# Designing a minibinder for a bacterial ClpX-type ZB domain

This site offers an exposed strand edge, nonpolar side chains and nearby polar groups. A binder has to cover the greasy surface while supplying partners for the hydrogen-bonding groups it takes out of water. The target is a bacterial ClpX-type ZB domain-containing protein.

Target sequence: MNETKNINHCLNCNASENEMPLVNLVFAGKPAFICSSCLPVLIHQPQKLIGKLEGAEKISPAKHDH

Starting 91-residue minibinder: SFYGPGELAIIVELEDENGSVLVLVITRRRAVLLEIRDGEPEILHELRGMSKREFRREATRILRRRGFSAKRVRAHVDNILDAVEDFIEPQ

Backbone model:
Amino acid sequence: MNETKNINHCLNCNASENEMPLVNLVFAGKPAFICSSCLPVLIHQPQKLIGKLEGAEKISPAKHDH
Amino acid sequence: SFYGPGELAIIVELEDENGSVLVLVITRRRAVLLEIRDGEPEILHELRGMSKREFRREATRILRRRGFSAKRVRAHVDNILDAVEDFIEPQ
Repeated sequence: MNETKNINHCLNCNASENEMPLVNLVFAGKPAFICSSCLPVLIHQPQKLIGKLEGAEKISPAKHDH
Repeated sequence: SFYGPGELAIIVELEDENGSVLVLVITRRRAVLLEIRDGEPEILHELRGMSKREFRREATRILRRRGFSAKRVRAHVDNILDAVEDFIEPQ
């Protein structure tokens, strides 16, 4: 039986690892992936990930303003 | 343990040509470059008592000695460390 290769996707934009480099994350004991283009959203605007990353409402944005 | 149960951790995993697994772990409080040997982590370098720039320079030096090309280090390490620089709290 053929086993489908597991393909990881960006939690924000849903780009596959075959389309975009993905960065590994762990949050609340759960693994996740985010592409390099969306990594700044996690760092600076984590509120935009509410509903996409469980517990994102608990993440404080980094203090950098622009 | 390199991060707590409620921490956000950013993890960059690299494998050299000899099959050695190196892992960069970044949290708000620390950055650590590890080698995984037989499933056990060994700390190669840690952001401790130094600037983030010094950590980046030393991590890059270690990886280059392990045979990672400058292009690969830039693509998988430098760019990520730049993107998360504000994430890591001042030491």

All structures and binding outcomes here come from calculation, not experiment. Each mutant is built on and compared with the reference, the best design so far. Residues belong to the binder unless marked as the target's.

## Mutant 1

The replacements are alanine 9 to leucine and arginine 28 to tryptophan. Ala9, in the first strand, pairs backbones with target Val26, while loop residue Arg28 hydrogen-bonds to the backbone of target Ser60.

The predicted interaction suffers badly. No reliable binding mode emerges, perhaps because of the added bulk or the loss of arginine's hydrogen bond.

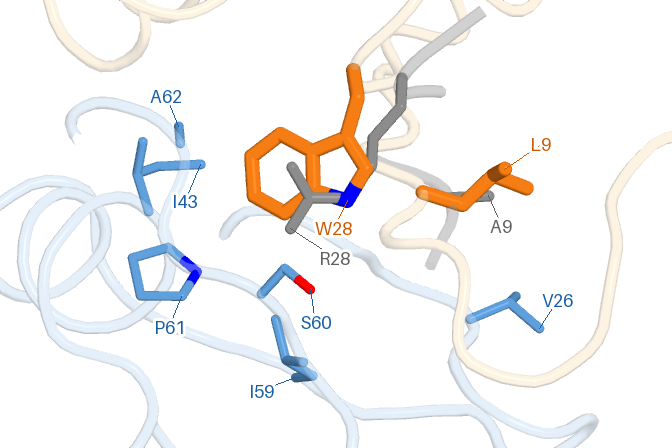
Arginine 28 to tryptophan and alanine 9 to leucine, with old side chains gray, new ones orange, and target residues, including Val26 and Ser60, blue. The close-ups each come from a single predicted structure, whose polar contacts are dashed; the text goes by what most predictions agree on, which may be fewer bonds.

## Mutant 2

This mutant changes leucine 8 to phenylalanine, valine 84 to isoleucine and aspartate 86 to serine. Loop residue Leu8 nestles against target Phe27, Leu42 and Ile59. In the second helix, Val84 meets target Leu39 and Ile43, and Asp86 meets target His44 and His64.

Computed affinity declines steeply, and the binder's placement is uncertain. The larger nonpolar side chains may overfill their spaces.

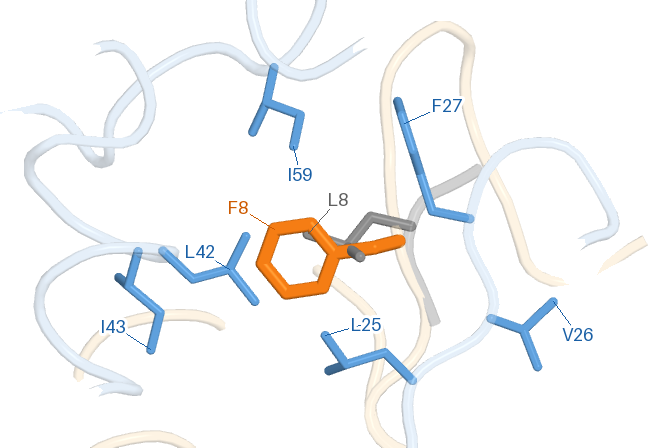
Leucine 8 to phenylalanine, with target Phe27, Leu42 and Ile59.

## Mutant 3

Next come leucine 8 to proline, alanine 9 to isoleucine and aspartate 86 to asparagine. The old residues engage the target's Phe27 patch, Val26 backbone and histidines, respectively.

This binder is expected to hold the target far less tightly, and no dependable complex forms. Proline restricts the backbone and could distort the approach to the paired strand.

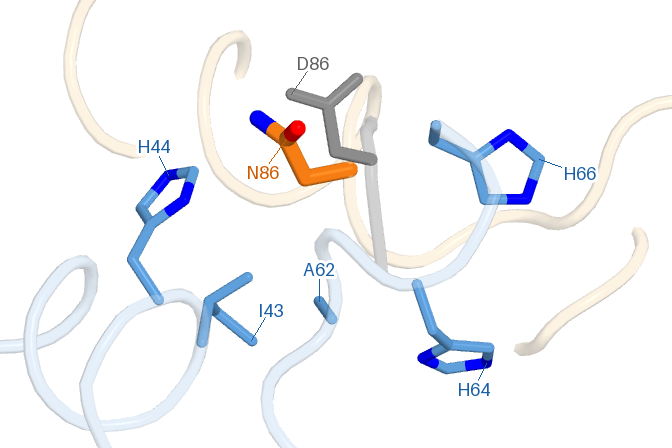
Aspartate 86 to asparagine, with target His44 and His64.

## Mutant 4

The replacements are alanine 9 to valine, opposite target Val26, and arginine 72 to methionine, at a second-helix position without lasting target contact.

The mutant is predicted to bind more strongly than the reference and takes its place. Val9 keeps the backbone pairing and also rests against target Val26. Ile80 gains contact with target Leu39, although Tyr3 leaves target Val26 and Asp86 nears the like-charged target Asp65. Valine's preference for strands may help, but its effect cannot be separated from methionine's.

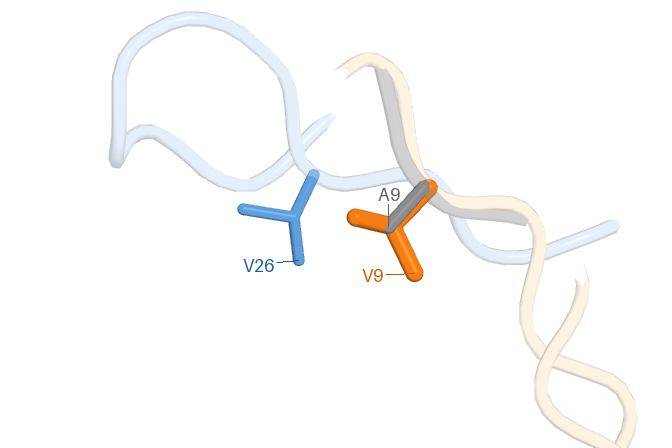
Alanine 9 to valine, with target Val26.

## Mutant 5

This mutant changes leucine 8 to isoleucine and aspartate 86 to isoleucine. Leu8 occupies the target's Phe27 patch, and Asp86 touches target His44 near target Asp65.

The modelled interaction suffers greatly, leaving no trustworthy geometry. Any relief of charge repulsion seems outweighed, possibly by altered branching at position 8 or lost polarity at 86.

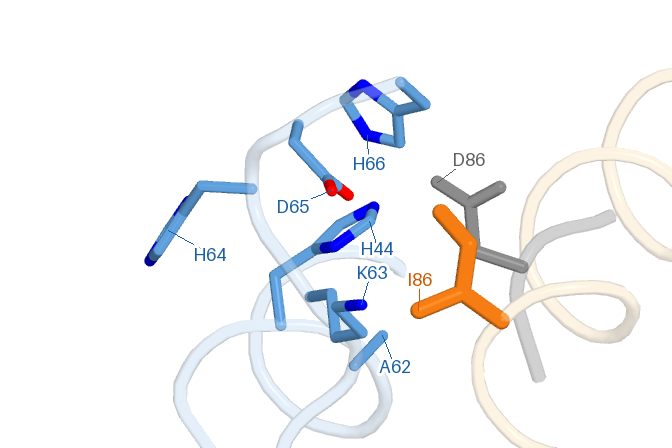
Aspartate 86 to isoleucine, with target His44, His64 and Asp65.

## Mutant 6

Both replacements lie in the second helix: alanine 75 to serine and isoleucine 80 to valine. Ala75 has no persistent target partner, and Ile80 touches target Leu39.

Predicted affinity improves, making this the reference. Ser75 grazes target Pro21 and Ser36, while Val80 still reaches target Leu39. A smaller side chain at 80 might let the helix settle better, though either replacement could be responsible.

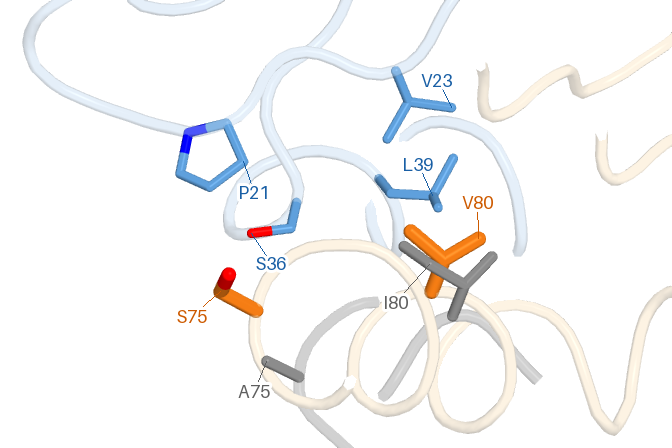
Isoleucine 80 to valine and alanine 75 to serine, with target Pro21, Ser36 and Leu39.

## Mutant 7

The changes are leucine 8 to phenylalanine, serine 75 to leucine and valine 80 to asparagine. Leu8 contacts target Phe27 and Leu42, Ser75 brushes target Pro21 and Ser36, and Val80 meets target Leu39.

Following these replacements, the binder is computed to bind much less tightly, without a well-defined position. Crowding is plausible, as is the cost of putting a polar amide against leucine.

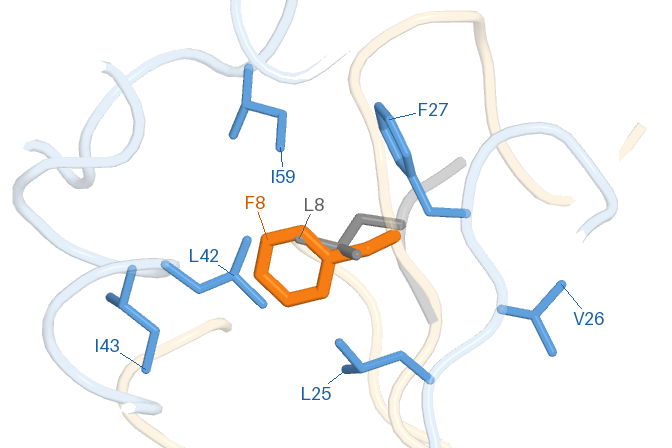
Leucine 8 to phenylalanine, with target Phe27 and Leu42.

## Mutant 8

This mutant combines glycine 6 to tryptophan, histidine 76 to glutamine and aspartate 86 to arginine. Loop residue Gly6 skims target Phe27, and helical His76 rests on target Pro21. Asp86 touches target His44 and hydrogen-bonds to target His64.

Much weaker binding than the reference is expected. The complex is unresolved, so the bulk at 6 and the charge reversal at 86 are only suspects.

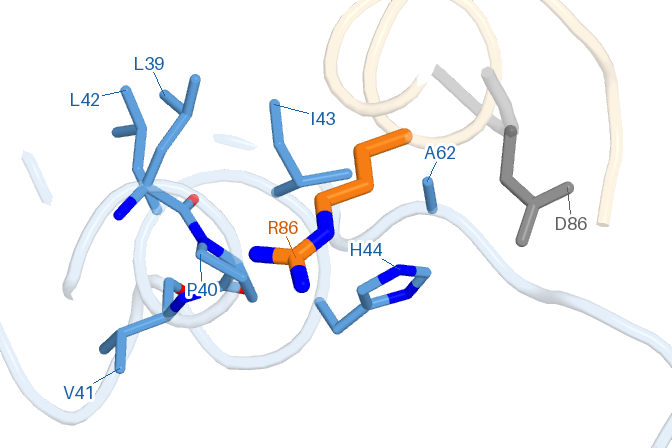
Aspartate 86 to arginine, with the mutant laid onto the earlier design's pose and target Ile43 and His44 drawn.

## Mutant 9

The replacements are leucine 8 to proline and isoleucine 11 to arginine. Leu8 touches target Phe27 and Leu42, while strand residue Ile11 lies against target Asn24 and pairs with its backbone.

The predicted interaction suffers severely, and no convincing arrangement appears. Changing both ends of the pairing segment may unsettle it.

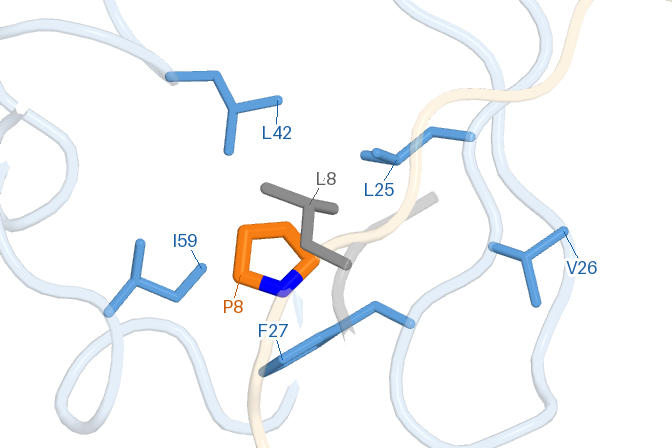
Leucine 8 to proline, with target Phe27, Leu42 and Ile59.

## Mutant 10

Here the changes are methionine 72 to arginine and histidine 76 to phenylalanine. Met72 lacks a regular target partner, and His76 sits against target Pro21.

Modelled affinity declines sharply. Neither new residue holds a target contact, Val80 and Val84 leave target Leu39, and Ala83 leaves target Pro40. This suggests that the second helix shifts away.

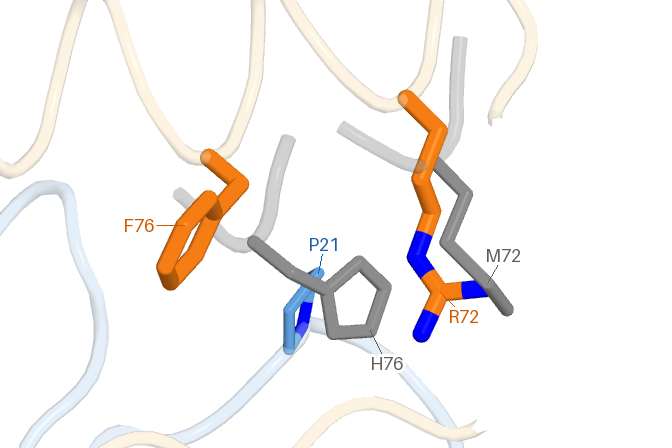
Histidine 76 to phenylalanine and methionine 72 to arginine, with target Pro21.

## Mutant 11

This mutant changes valine 9 to alanine, asparagine 18 to aspartate and histidine 76 to phenylalanine. Val9 pairs with target Val26, loop residue Asn18 has no stable target contact, and His76 touches target Pro21.

The binder is predicted to bind far less tightly. Ala9 preserves the pairing and Tyr3 returns to target Val26, but Asp18 and Phe76 stay unengaged. Val80 and Ala83 lose target Leu39 and Pro40, again suggesting a poorly seated helix.

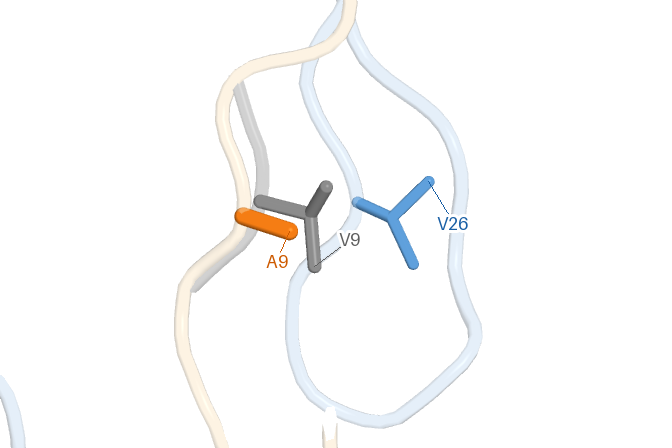
Valine 9 to alanine, with target Val26.

## Mutant 12

The first strand takes valine 9 to phenylalanine, isoleucine 10 to leucine and isoleucine 11 to valine. Val9 and Ile11 pair with target Val26 and Asn24, and Ile10 leans on target Leu25.

Binding is expected to be much weaker than the reference's, with no credible docking. All the replacements are nonpolar, so shape probably matters here as well as hydrophobicity.

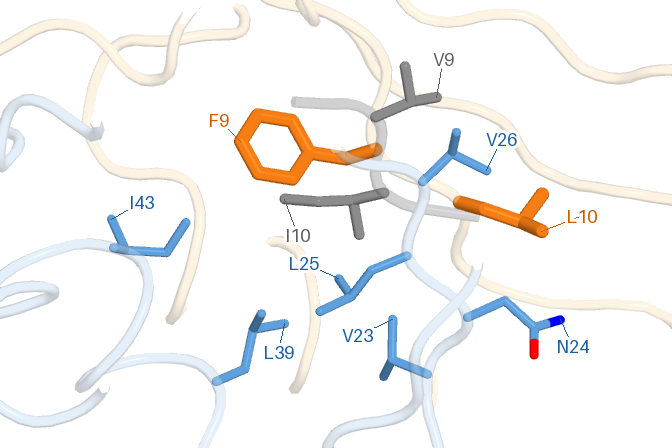
Valine 9 to phenylalanine and isoleucine 10 to leucine, with the mutant laid onto the earlier design's pose and target Leu25 and Val26 drawn.

## Mutant 13

The replacements are methionine 72 to lysine, histidine 76 to phenylalanine and glutamate 85 to aspartate. Of these second-helix residues, only His76 has a consistent partner, target Pro21.

The computed interaction benefits, and this becomes the reference. Lys72 hydrogen-bonds to the backbone of target Glu19, and Phe76 lies against target Pro21, Val23 and Ser36. Ile10 trades target Leu25 for target Leu39, Leu42 and Ile43, while Ile11 and Val80 lose their packing. Since Phe76 makes no lasting contact in mutants 10 and 11, its fit likely depends on its companions, perhaps Lys72.

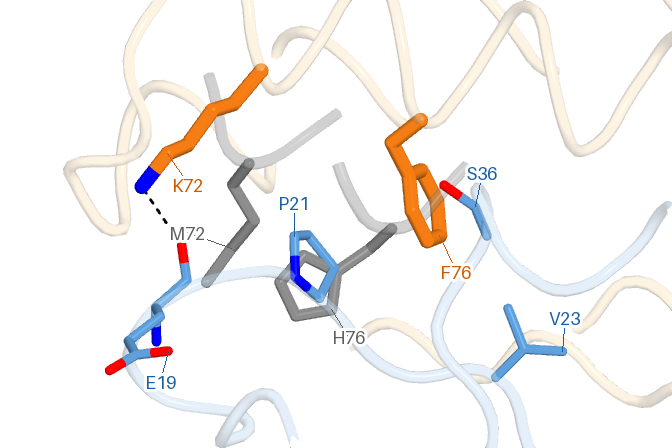
Histidine 76 to phenylalanine and methionine 72 to lysine, with the old binder laid onto the new pose and target Glu19, Pro21, Val23 and Ser36 drawn.

## Mutant 14

This mutant changes histidine 45 to phenylalanine in the fourth strand and leucine 47 to aspartate in a loop. Neither old residue steadily touches the target.

Predicted affinity declines greatly. The new residues also stay off the interface, yet Ile10 loses target Ile43 and Asn79 loses its hydrogen bond to target Ser36. Direct contacts do not explain this remote effect.

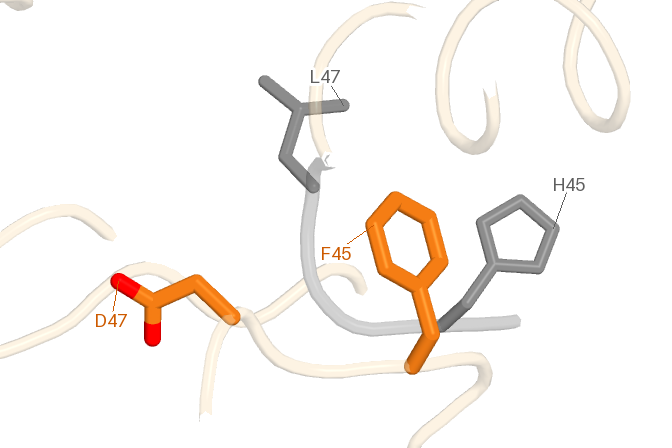
Histidine 45 to phenylalanine and leucine 47 to aspartate, with no target residue near enough to draw.

## Mutant 15

The changes are isoleucine 11 to lysine and glutamate 89 to alanine. Ile11 hydrogen-bonds through its backbone to target Asn24, while loop residue Glu89 has no settled target contact.

This binder is modelled to bind less tightly. Lys11 keeps the strand pairing but not the additional bonding to target Asn24, and Ile10 loses target Ile43. Unbranched lysine may brace the strand less well.

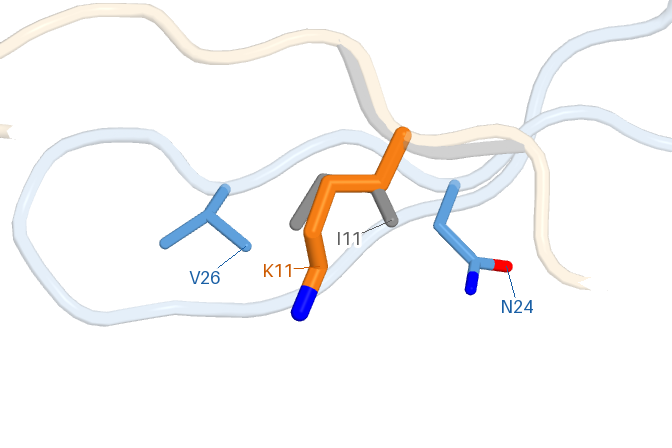
Isoleucine 11 to lysine, with target Asn24 and Val26.

## Mutant 16

The replacements are tyrosine 3 to phenylalanine, serine 51 to valine and arginine 66 to alanine. Loop residue Tyr3 only grazes target Val26, and the others, in the first helix, lack stable target contacts.

The mutant is expected to bind more strongly than the reference and is kept. None of the new residues holds onto the target. Leu14 gains target Pro21, Phe68 gains target Glu19, Lys72 exchanges its hydrogen bond for packing against target Met20, and Phe76 loses target Val23. The benefit appears indirect, and its source is unclear.

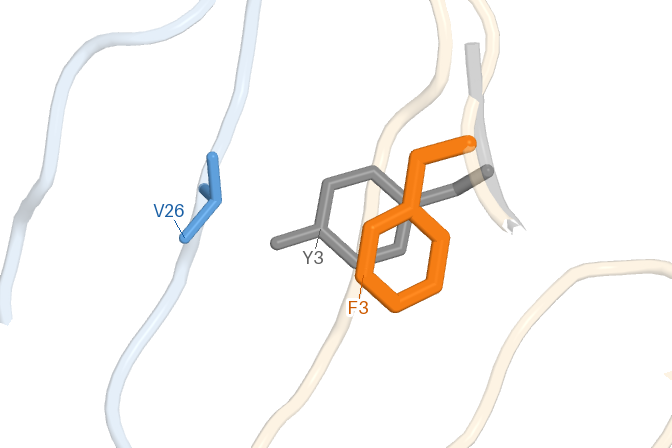
Tyrosine 3 to phenylalanine, with target Val26.

## What the predictions favor

Mutant 16 is the best design overall and carries forward the gains of mutants 4, 6 and 13. It is predicted to bind far better than the start, through a confidently modelled interface.

Final sequence: SFFGPGELVIIVELEDENGSVLVLVITRRRAVLLEIRDGEPEILHELRGMVKREFRREATRILRRAGFSAKKVRSFVDNVLDAVDDFIEPQ

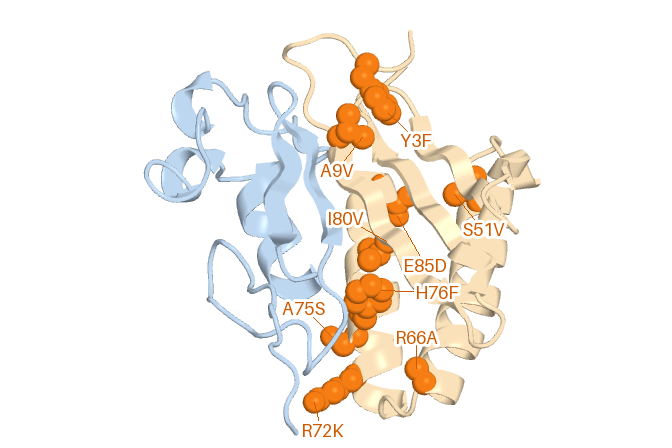
The final complex, with the target pale blue, the binder pale orange and side chains that differ from the start as orange spheres.

The predictions favor a β-branched strand, with Val9 and Ile11 pairing with target Val26 and Asn24, and Ile10 covering target Leu39, Leu42 and Ile43. Nearby, Leu8 fills the target's Phe27 patch, Phe87 meets target Ile43, and Arg28 bonds to the backbone of target Ser60.

The target's Glu19 to Val23 stretch takes largely nonpolar cover from Val12, Leu14, Leu63, Phe68, Phe76 and the long side chain of Lys72. Polar partners complete the interface: Asn79 for target Ser36 and Asp86 for target His44.

The predictions disfavor replacing Leu8 or Asp86, going larger than valine at 9, and placing positive charge at 11. Phe76 is favored only alongside Lys72 and Asp85, and even changes away from the interface, as at 45 and 47, can be costly. Every mutant combines replacements, so these preferences for single positions remain inferences.